User: How can a binder grip a surface that mixes an exposed strand edge, greasy patches and charged side chains? The target is TsaE, a tRNA threonylcarbamoyladenosine biosynthesis protein from Candidatus Saccharibacteria.

Target sequence: MNFEKEIKSTDEMIAFGEEIGRQISEGMVLELVGDVGAGKTTFTKGLAKGLGISETVQSPTFTISRVYEGEKLTLSHYDFYRLNDYGIMEMELAENLSNPKNVTVVEWAGDLAEILPKKHLKLVFESLSENQRKVKVREVQ

Starting 84-residue minibinder: MLLYQVRFMNSLFYFAVDADGSPEEKKDRVKFIVEQIVRQNVDDPALRVIRVDGEYDPERREYRVVVRYANGSESNLIAKLIRQ

Predicted structure:
């Protein structure tokens, strides 16, 4: 899966995430790369909808991660933007990655990118203008 | 750092607290974070947070946090230490 998608609104970003989420039937890892405001959390809101998760995804303010328990799949959303000591989360992330029912989304992976499975999906979010984004989707091996 | 887990509604939340603070400073930080988790995830006007109390259980290595709402109800949350 290697392609690019141009996104022209928040609603389009949510719809794109939902489309991807509907295609997911087992645990996988999505690494989201992009600057603040590039649409990573907006995409994840859509992804949760496509996975059948009823809770609204929110950008973590004071937490490092949130796990949304679904009927068939679990969404685990990590945001390491504010974390100074990645080591305390390394084992927790590794345990979560071993669960075949977990769909794991990681924002701001930093050094923790090294413990992600070799095979995962990488999404690079680029701001083209105030309202336009480009999402580059790559399978990493 | 100290890594805590708290369950609220249908989610598990993970947050970190500086290990170097006094017991009271750490308790206040945990109470604050749990309060923010509740405020961000409760949209019912009857469930306006009016008080947050917390105490530490050293045997279980956890905080027991009570969030009291304007309608007289409360939520009891447990923030468990899972890594240090």

Reply: It has to satisfy backbone hydrogen bonds and cover nonpolar groups without burying unpaired charges. All structures and outcomes here are computed, and no experiment supports them.

User: The first trial mutates binder Arg7 to Lys and Arg83 to Ala. Arg7 pairs with target Glu69, and Arg83 rests on target Ile88 and Met91.

Reply: The pair is predicted to be neutral, so the start remains the running best. Lys7 has no steady partner and Ala83 only grazes Ile88, suggesting that neither original contact is essential here.

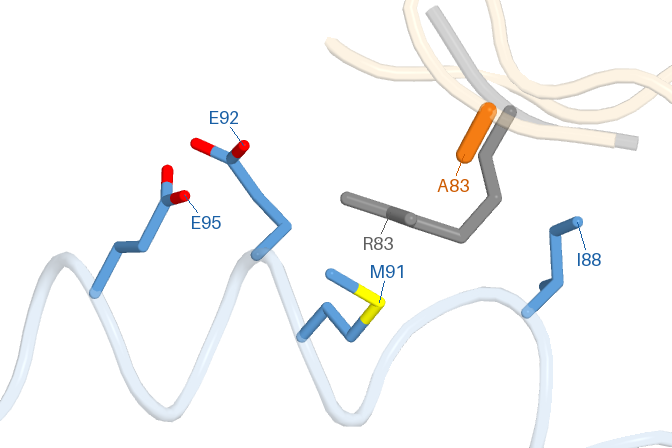
Arg83 to Ala near target Ile88, Met91, Glu92 and Glu95, with the old side chain gray, the new orange and the target's residues blue. Only one of the repeated predictions is pictured each time, with dashes for its possible hydrogen bonds; some don't hold up in repeat predictions, and the text doesn't count them.

User: What about Arg29 to Tyr and Phe32 to Ala in the binder's helix? Arg29 brushes target Phe62, and Phe32 lies against it.

Reply: This scores below the running best. No reliable pose emerges, though losing the contact between aromatic rings may contribute.

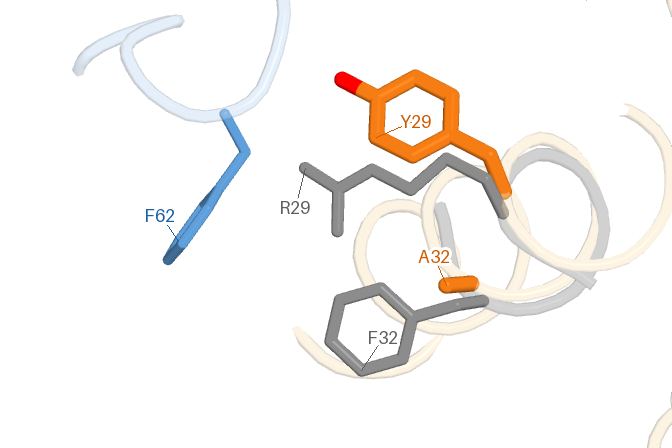
Phe32 to Ala and Arg29 to Tyr near target Phe62.

User: And Phe13 to Val with Ile37 to Met? Both touch target Thr63, and Phe13 also meets target Arg66.

Reply: It scores about level and is not kept. Val13 retains both partners, while Met37 loses steady contact. Gains and losses elsewhere may offset each other.

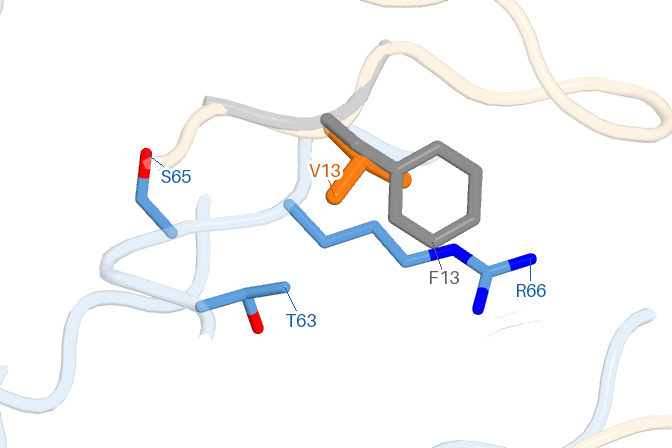
Phe13 to Val near target Thr63, Ser65 and Arg66.

User: Next come Tyr14 to Asn and Asn41 to Val. Tyr14, on the binder's second strand, pairs its backbone with target Ile64 and Ser65 and hydrogen-bonds to target Glu92. Asn41 bonds to target Arg66.

Reply: This is superior by the score and becomes the running best. Asn14 keeps the backbone pairing and trades Glu92 for another hydrogen bond to Ser65, while Val41 makes only faint contact. An amide may suit this polar spot, but neither mutation is tested alone.

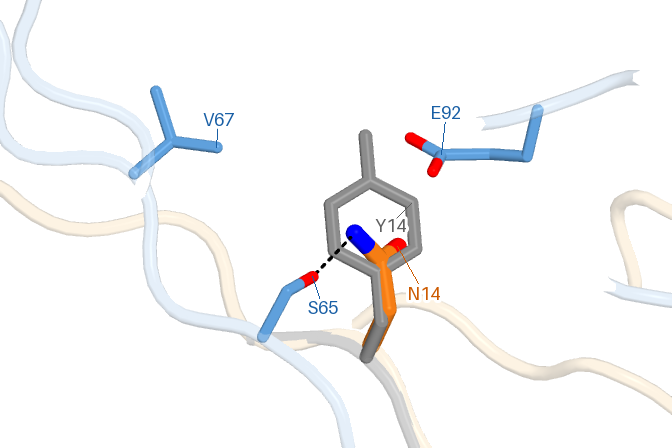
Tyr14 to Asn near target Ser65, Val67 and Glu92.

User: What of Leu3 to Ser and Ser11 to Asn? Leu3 covers target Ile88, Met89 and Glu92, and Ser11 hydrogen-bonds to target Arg66.

Reply: They are predicted to weaken binding greatly. The binder cannot be placed with confidence, so lost nonpolar cover and crowding near Arg66 are only possibilities.

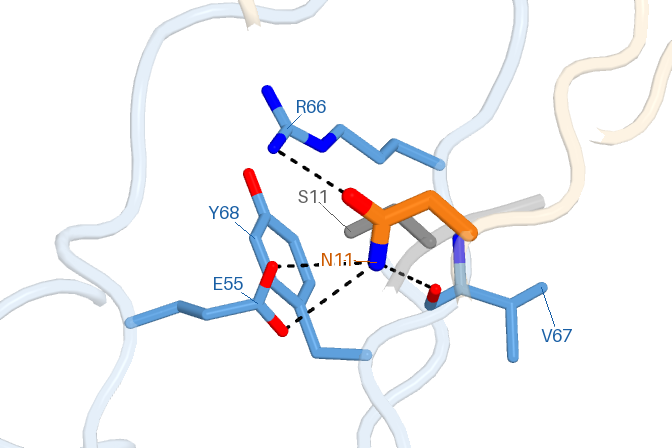
Ser11 to Asn near target Glu55, Arg66, Val67 and Tyr68.

User: How about Asn14 to Gln and Gln40 to Glu? Asn14 bonds to target Ile64 and Ser65, and Gln40 to target Gln58 and Ser59.

Reply: The pair is predicted to be beneficial and is carried forward. Gln14 keeps its strand bonds and also reaches target Glu92, as does binder Arg83. Glu40 merely leans on Gln58. The longer amide may help by linking the target's strand and helix.

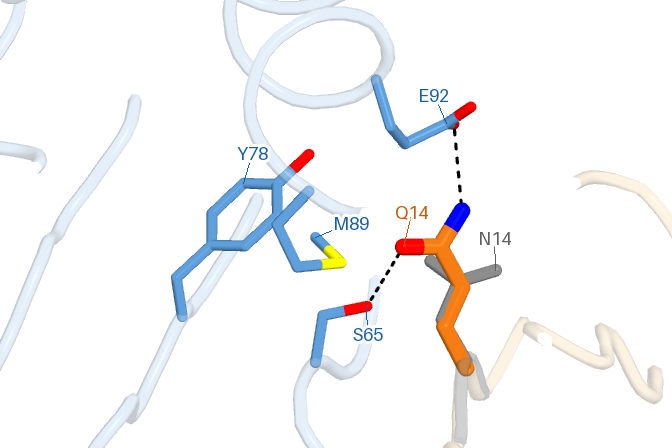
Asn14 to Gln near target Ser65, Tyr78, Met89 and Glu92.

User: And Phe15 to Ala with Glu40 to Val? They touch target Thr63 and Gln58, respectively.

Reply: That scores far below the running best, with no dependable pose. Removing the ring may leave a gap over Thr63, and valine generally suits helices poorly.

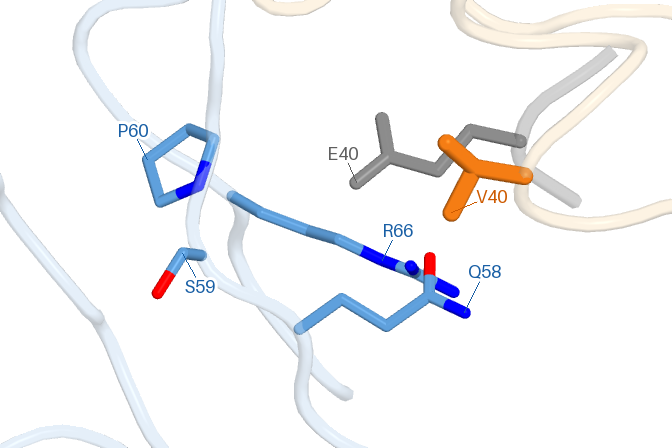
Glu40 to Val, laid onto the earlier pose, near target Gln58, Ser59, Pro60 and Arg66.

User: This trial combines Gln5 to Arg, Leu12 to Ile and Ala16 to Leu. Gln5 has no steady partner, Leu12 pairs its backbone with target Val67, and Ala16 grazes target Ile64.

Reply: The combination is predicted to strengthen binding and becomes the running best. Arg5 takes over the salt bridge to target Glu92 from binder Arg83, Ile12 keeps the pairing, and Leu16 meets target Ile88. Both charge pairing and added nonpolar cover may contribute.

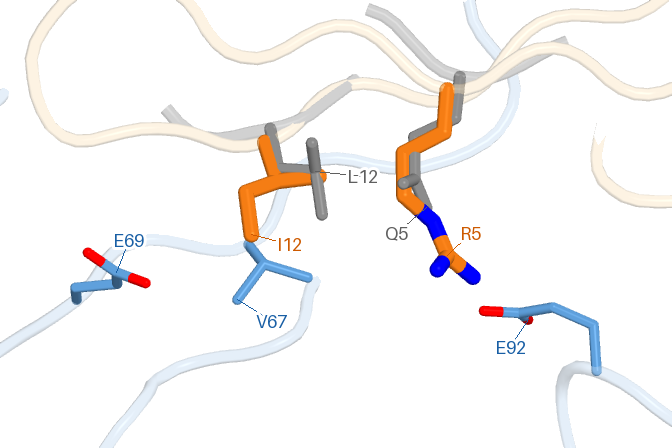
Leu12 to Ile and Gln5 to Arg near target Val67, Glu69 and Glu92.

User: What about Arg5 to Phe, Ile12 to Thr and Phe13 to Met? Their target partners are, in order, Glu92, Val67, and Thr63 with Arg66.

Reply: It is far inferior by the score. Thr12 and Met13 keep those partners, but Phe5 finds none, and binder Arg7 loses target Glu69. The missing salt bridges are a plausible cause.

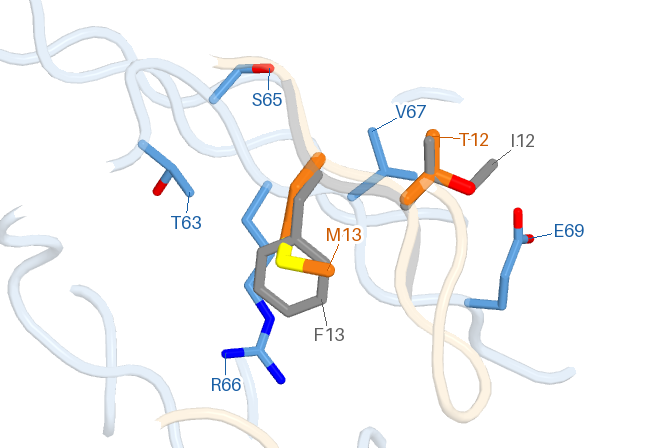
Phe13 to Met and Ile12 to Thr near target Thr63, Arg66 and Val67.

User: And Asn10 to Lys with Gln14 to Trp? Asn10, in a loop, bonds to target Glu55 and Glu69, while Gln14 links target Ser65 and Glu92.

Reply: These are predicted to be strongly deleterious. Backbone pairing survives, but the side-chain hydrogen bonds go, along with binder Arg5's salt bridge. The bulky indole may disrupt the polar network around Glu92.

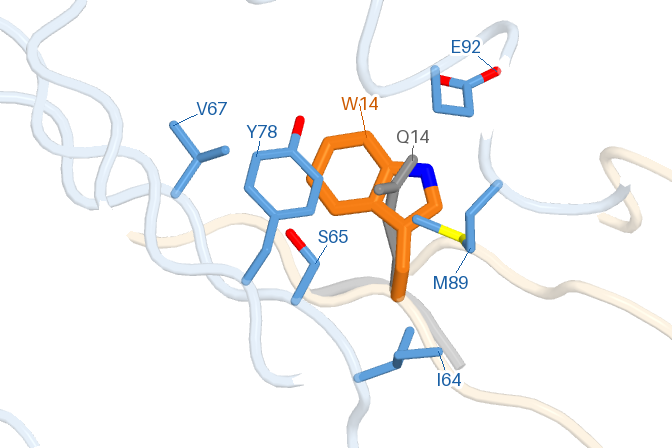
Gln14 to Trp near target Ser65, Val67 and Glu92.

User: Next are Leu3 to Arg and Arg83 to Glu. On the target, Leu3 covers Ile88, Met89 and Glu92, while Arg83 touches Met91 and Glu92 and pairs with Glu95.

Reply: The variant scores far below the running best. Arg3 replaces binder Arg5 as Glu92's partner and gives up the nonpolar contacts. Glu83 disengages, probably repelled by the target's glutamates.

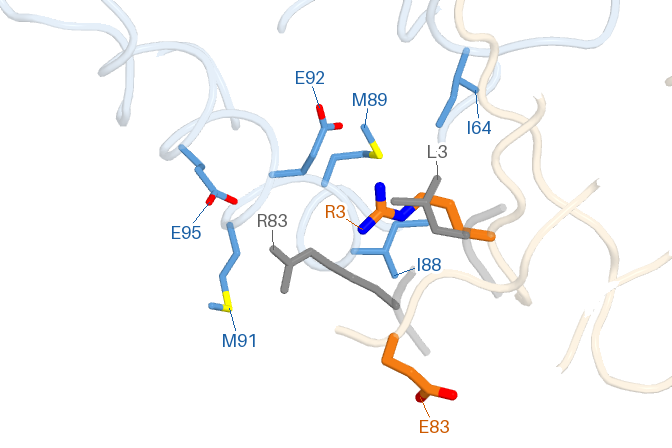
Leu3 to Arg and Arg83 to Glu near target Ile88, Met89, Glu92 and Glu95.

User: What of Ile12 to Val, Phe13 to Leu and Arg29 to His? On the target, Ile12 pairs with Val67, Phe13 covers Thr63 and Arg66, and Arg29 skims Phe62.

Reply: Binding is predicted to weaken sharply. Val12 and Leu13 keep their partners, His29 has none, and binder Arg7 loses its salt bridge. That bridge also vanishes in neutral trials, so the contacts do not explain the drop.

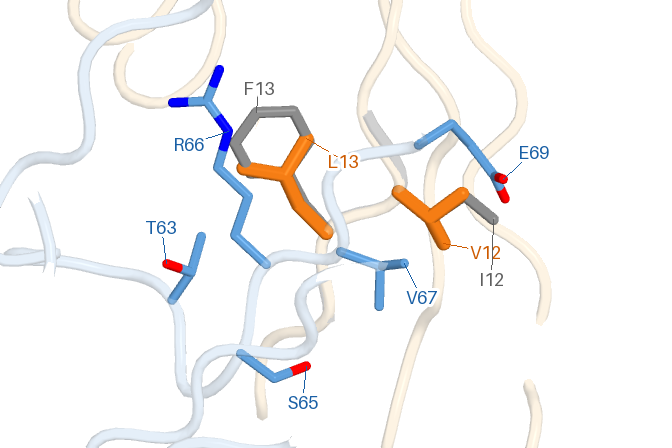
Phe13 to Leu and Ile12 to Val near target Thr63, Arg66 and Val67.

User: How about Phe15 to Ala with Gln36 to His? Phe15 sits on target Thr63, and Gln36 on target Phe62.

Reply: By the score, this is far inferior, and its pose is uncertain. Both trials containing Ala15 fare badly, which points to the lost ring without isolating it.

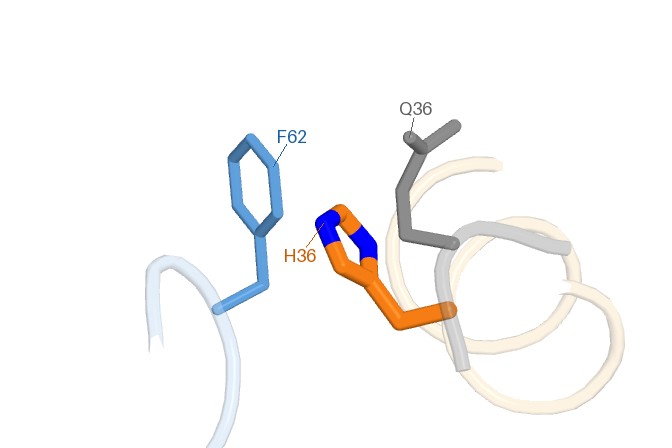
Gln36 to His, laid onto the earlier pose, near target Phe62.

User: And Arg5 to Met with Arg7 to Met? They pair with target Glu92 and Glu69.

Reply: The mutations are predicted to be deleterious. Neither methionine holds a contact. Binder Arg83 picks up Glu92, apparently without making up for the lost charges.

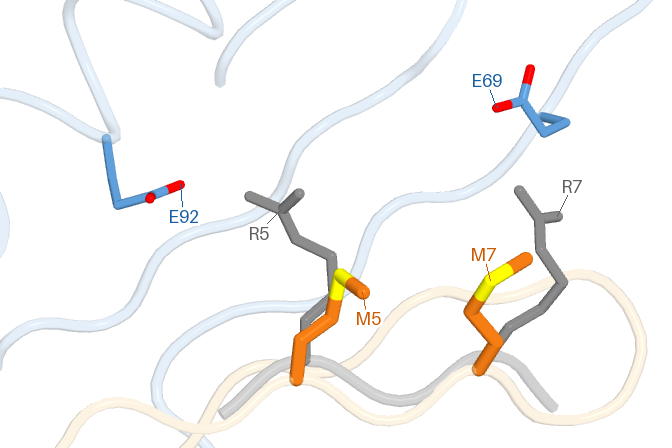
Arg5 to Met and Arg7 to Met near target Glu69 and Glu92.

User: What about Met1 to Lys, Leu2 to Val and Arg29 to Phe? All touch the target lightly: Met1 at Asp85 and Ile88, Leu2 at Ile88, and Arg29 at Phe62.

Reply: This scores below the running best. Lys1 and Val2 remain marginal and Phe29 has no steady partner, so the contacts offer no clear reason.

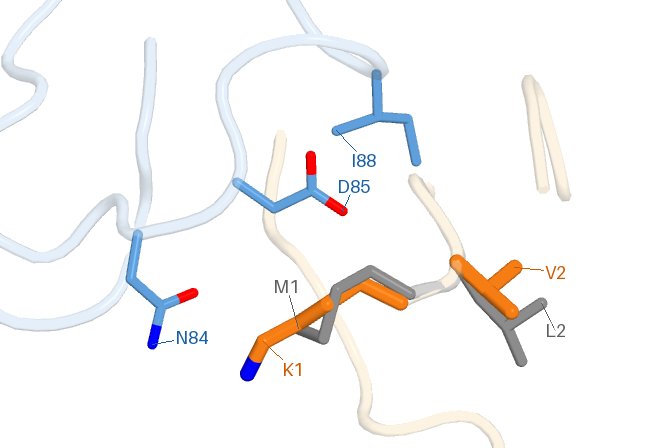
Met1 to Lys and Leu2 to Val near target Asn84, Asp85 and Ile88.

User: Next are Phe15 to Met and Ile37 to Glu, where both old residues rest on target Thr63.

Reply: They are predicted to weaken binding greatly. Met15 leaves Thr63. Glu37 stays there and forms a salt bridge with target Arg66, which loses binder Ser11 and Phe13. The new bridge may displace more useful contacts.

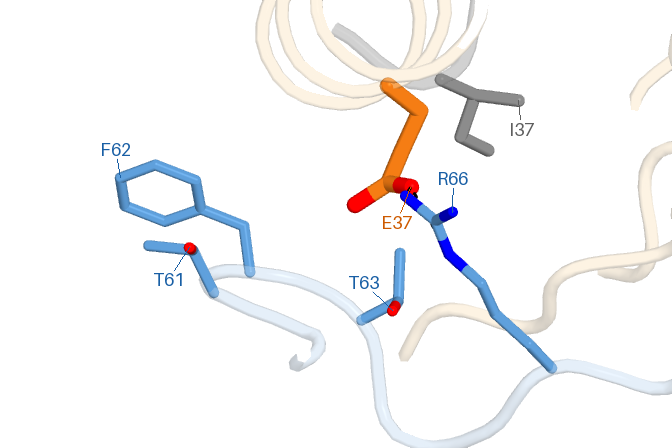
Ile37 to Glu near target Thr61, Phe62, Thr63 and Arg66.

User: And Glu40 to Asp with Arg83 to Phe? Glu40 grazes target Gln58, while Arg83 meets target Met91, Glu92 and Glu95.

Reply: The pair is inferior by the score. Asp40 gains a backbone hydrogen bond with Gln58, but Phe83 disengages and binder Leu3 loses target Ile88 and Met89. A looser hold on the target's helix may be responsible.

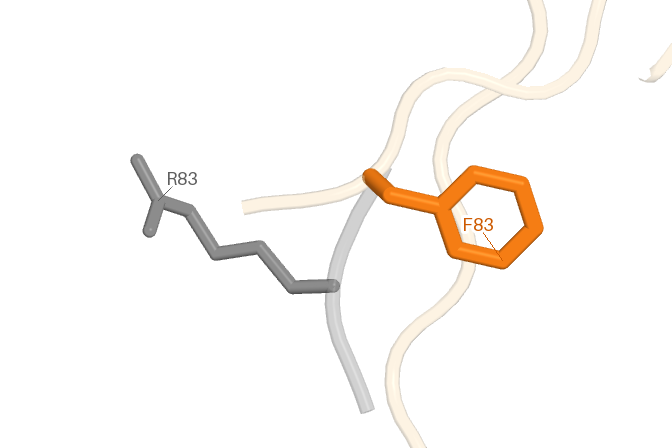
Arg83 to Phe, with the old binder laid onto the new pose and no target residue close enough to draw.

User: What of Arg29 to Ser and Glu40 to Ile? They brush target Phe62 and Gln58, respectively.

Reply: This scores far below the running best. Ser29 has no steady partner, and Ile40 only skims target Gln58, Thr61 and Arg66. Such small contact changes leave the result unexplained.

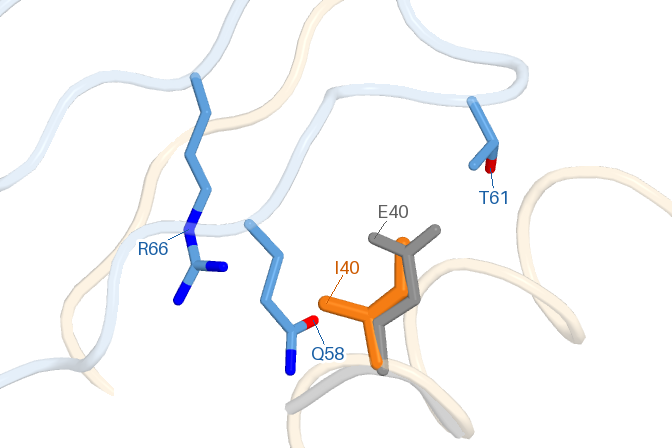
Glu40 to Ile near target Gln58, Thr61 and Arg66.

User: Which design is best overall?

Reply: The design from the eighth trial scores far above the start and has a confidently predicted interface. It carries Gln5 to Arg, Leu12 to Ile, Tyr14 to Gln, Ala16 to Leu, Gln40 to Glu and Asn41 to Val.

Its sequence: MLLYRVRFMNSIFQFLVDADGSPEEKKDRVKFIVEQIVREVVDDPALRVIRVDGEYDPERREYRVVVRYANGSESNLIAKLIRQ

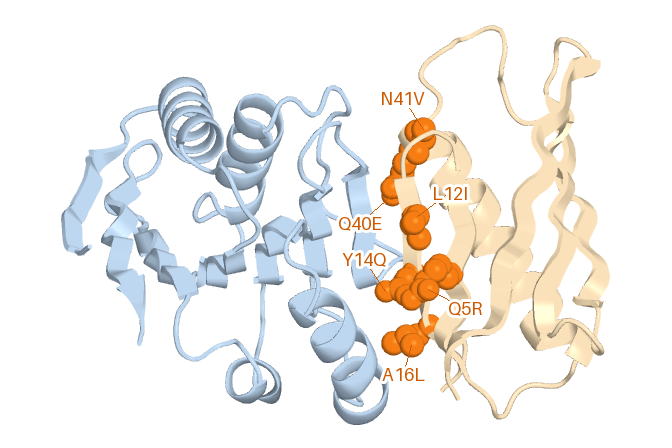
The whole final complex, with the target pale blue, the binder pale orange and side chains that differ from the start as orange spheres.

User: So what does this target want from a binder?

Reply: The predictions favor a strand whose backbone, at binder positions 12 and 14, pairs with target Val67, Ser65 and Ile64. Side-chain preferences are inferred from grouped mutations. Position 14 appears to suit an amide long enough to link target Ser65 and Glu92. Nonpolar cover comes from binder Leu3 and Leu16 around target Ile88, from Phe13, Phe15 and Ile37 over target Thr63, and from Phe32 and Ile33 against target Phe62. Arginines at 5, 7 and 83 complement target Glu92, Glu69 and Glu95, while the binder's small, polar Ser11 meets target Arg66.

The predictions disfavor polar residues at binder position 3, losing the rings at 15 or 32, tryptophan at 14, uncharged replacements at 5, acids at 37 or 83, and beta-branched residues at 40. A new salt bridge looks useful mainly when the surrounding packing survives.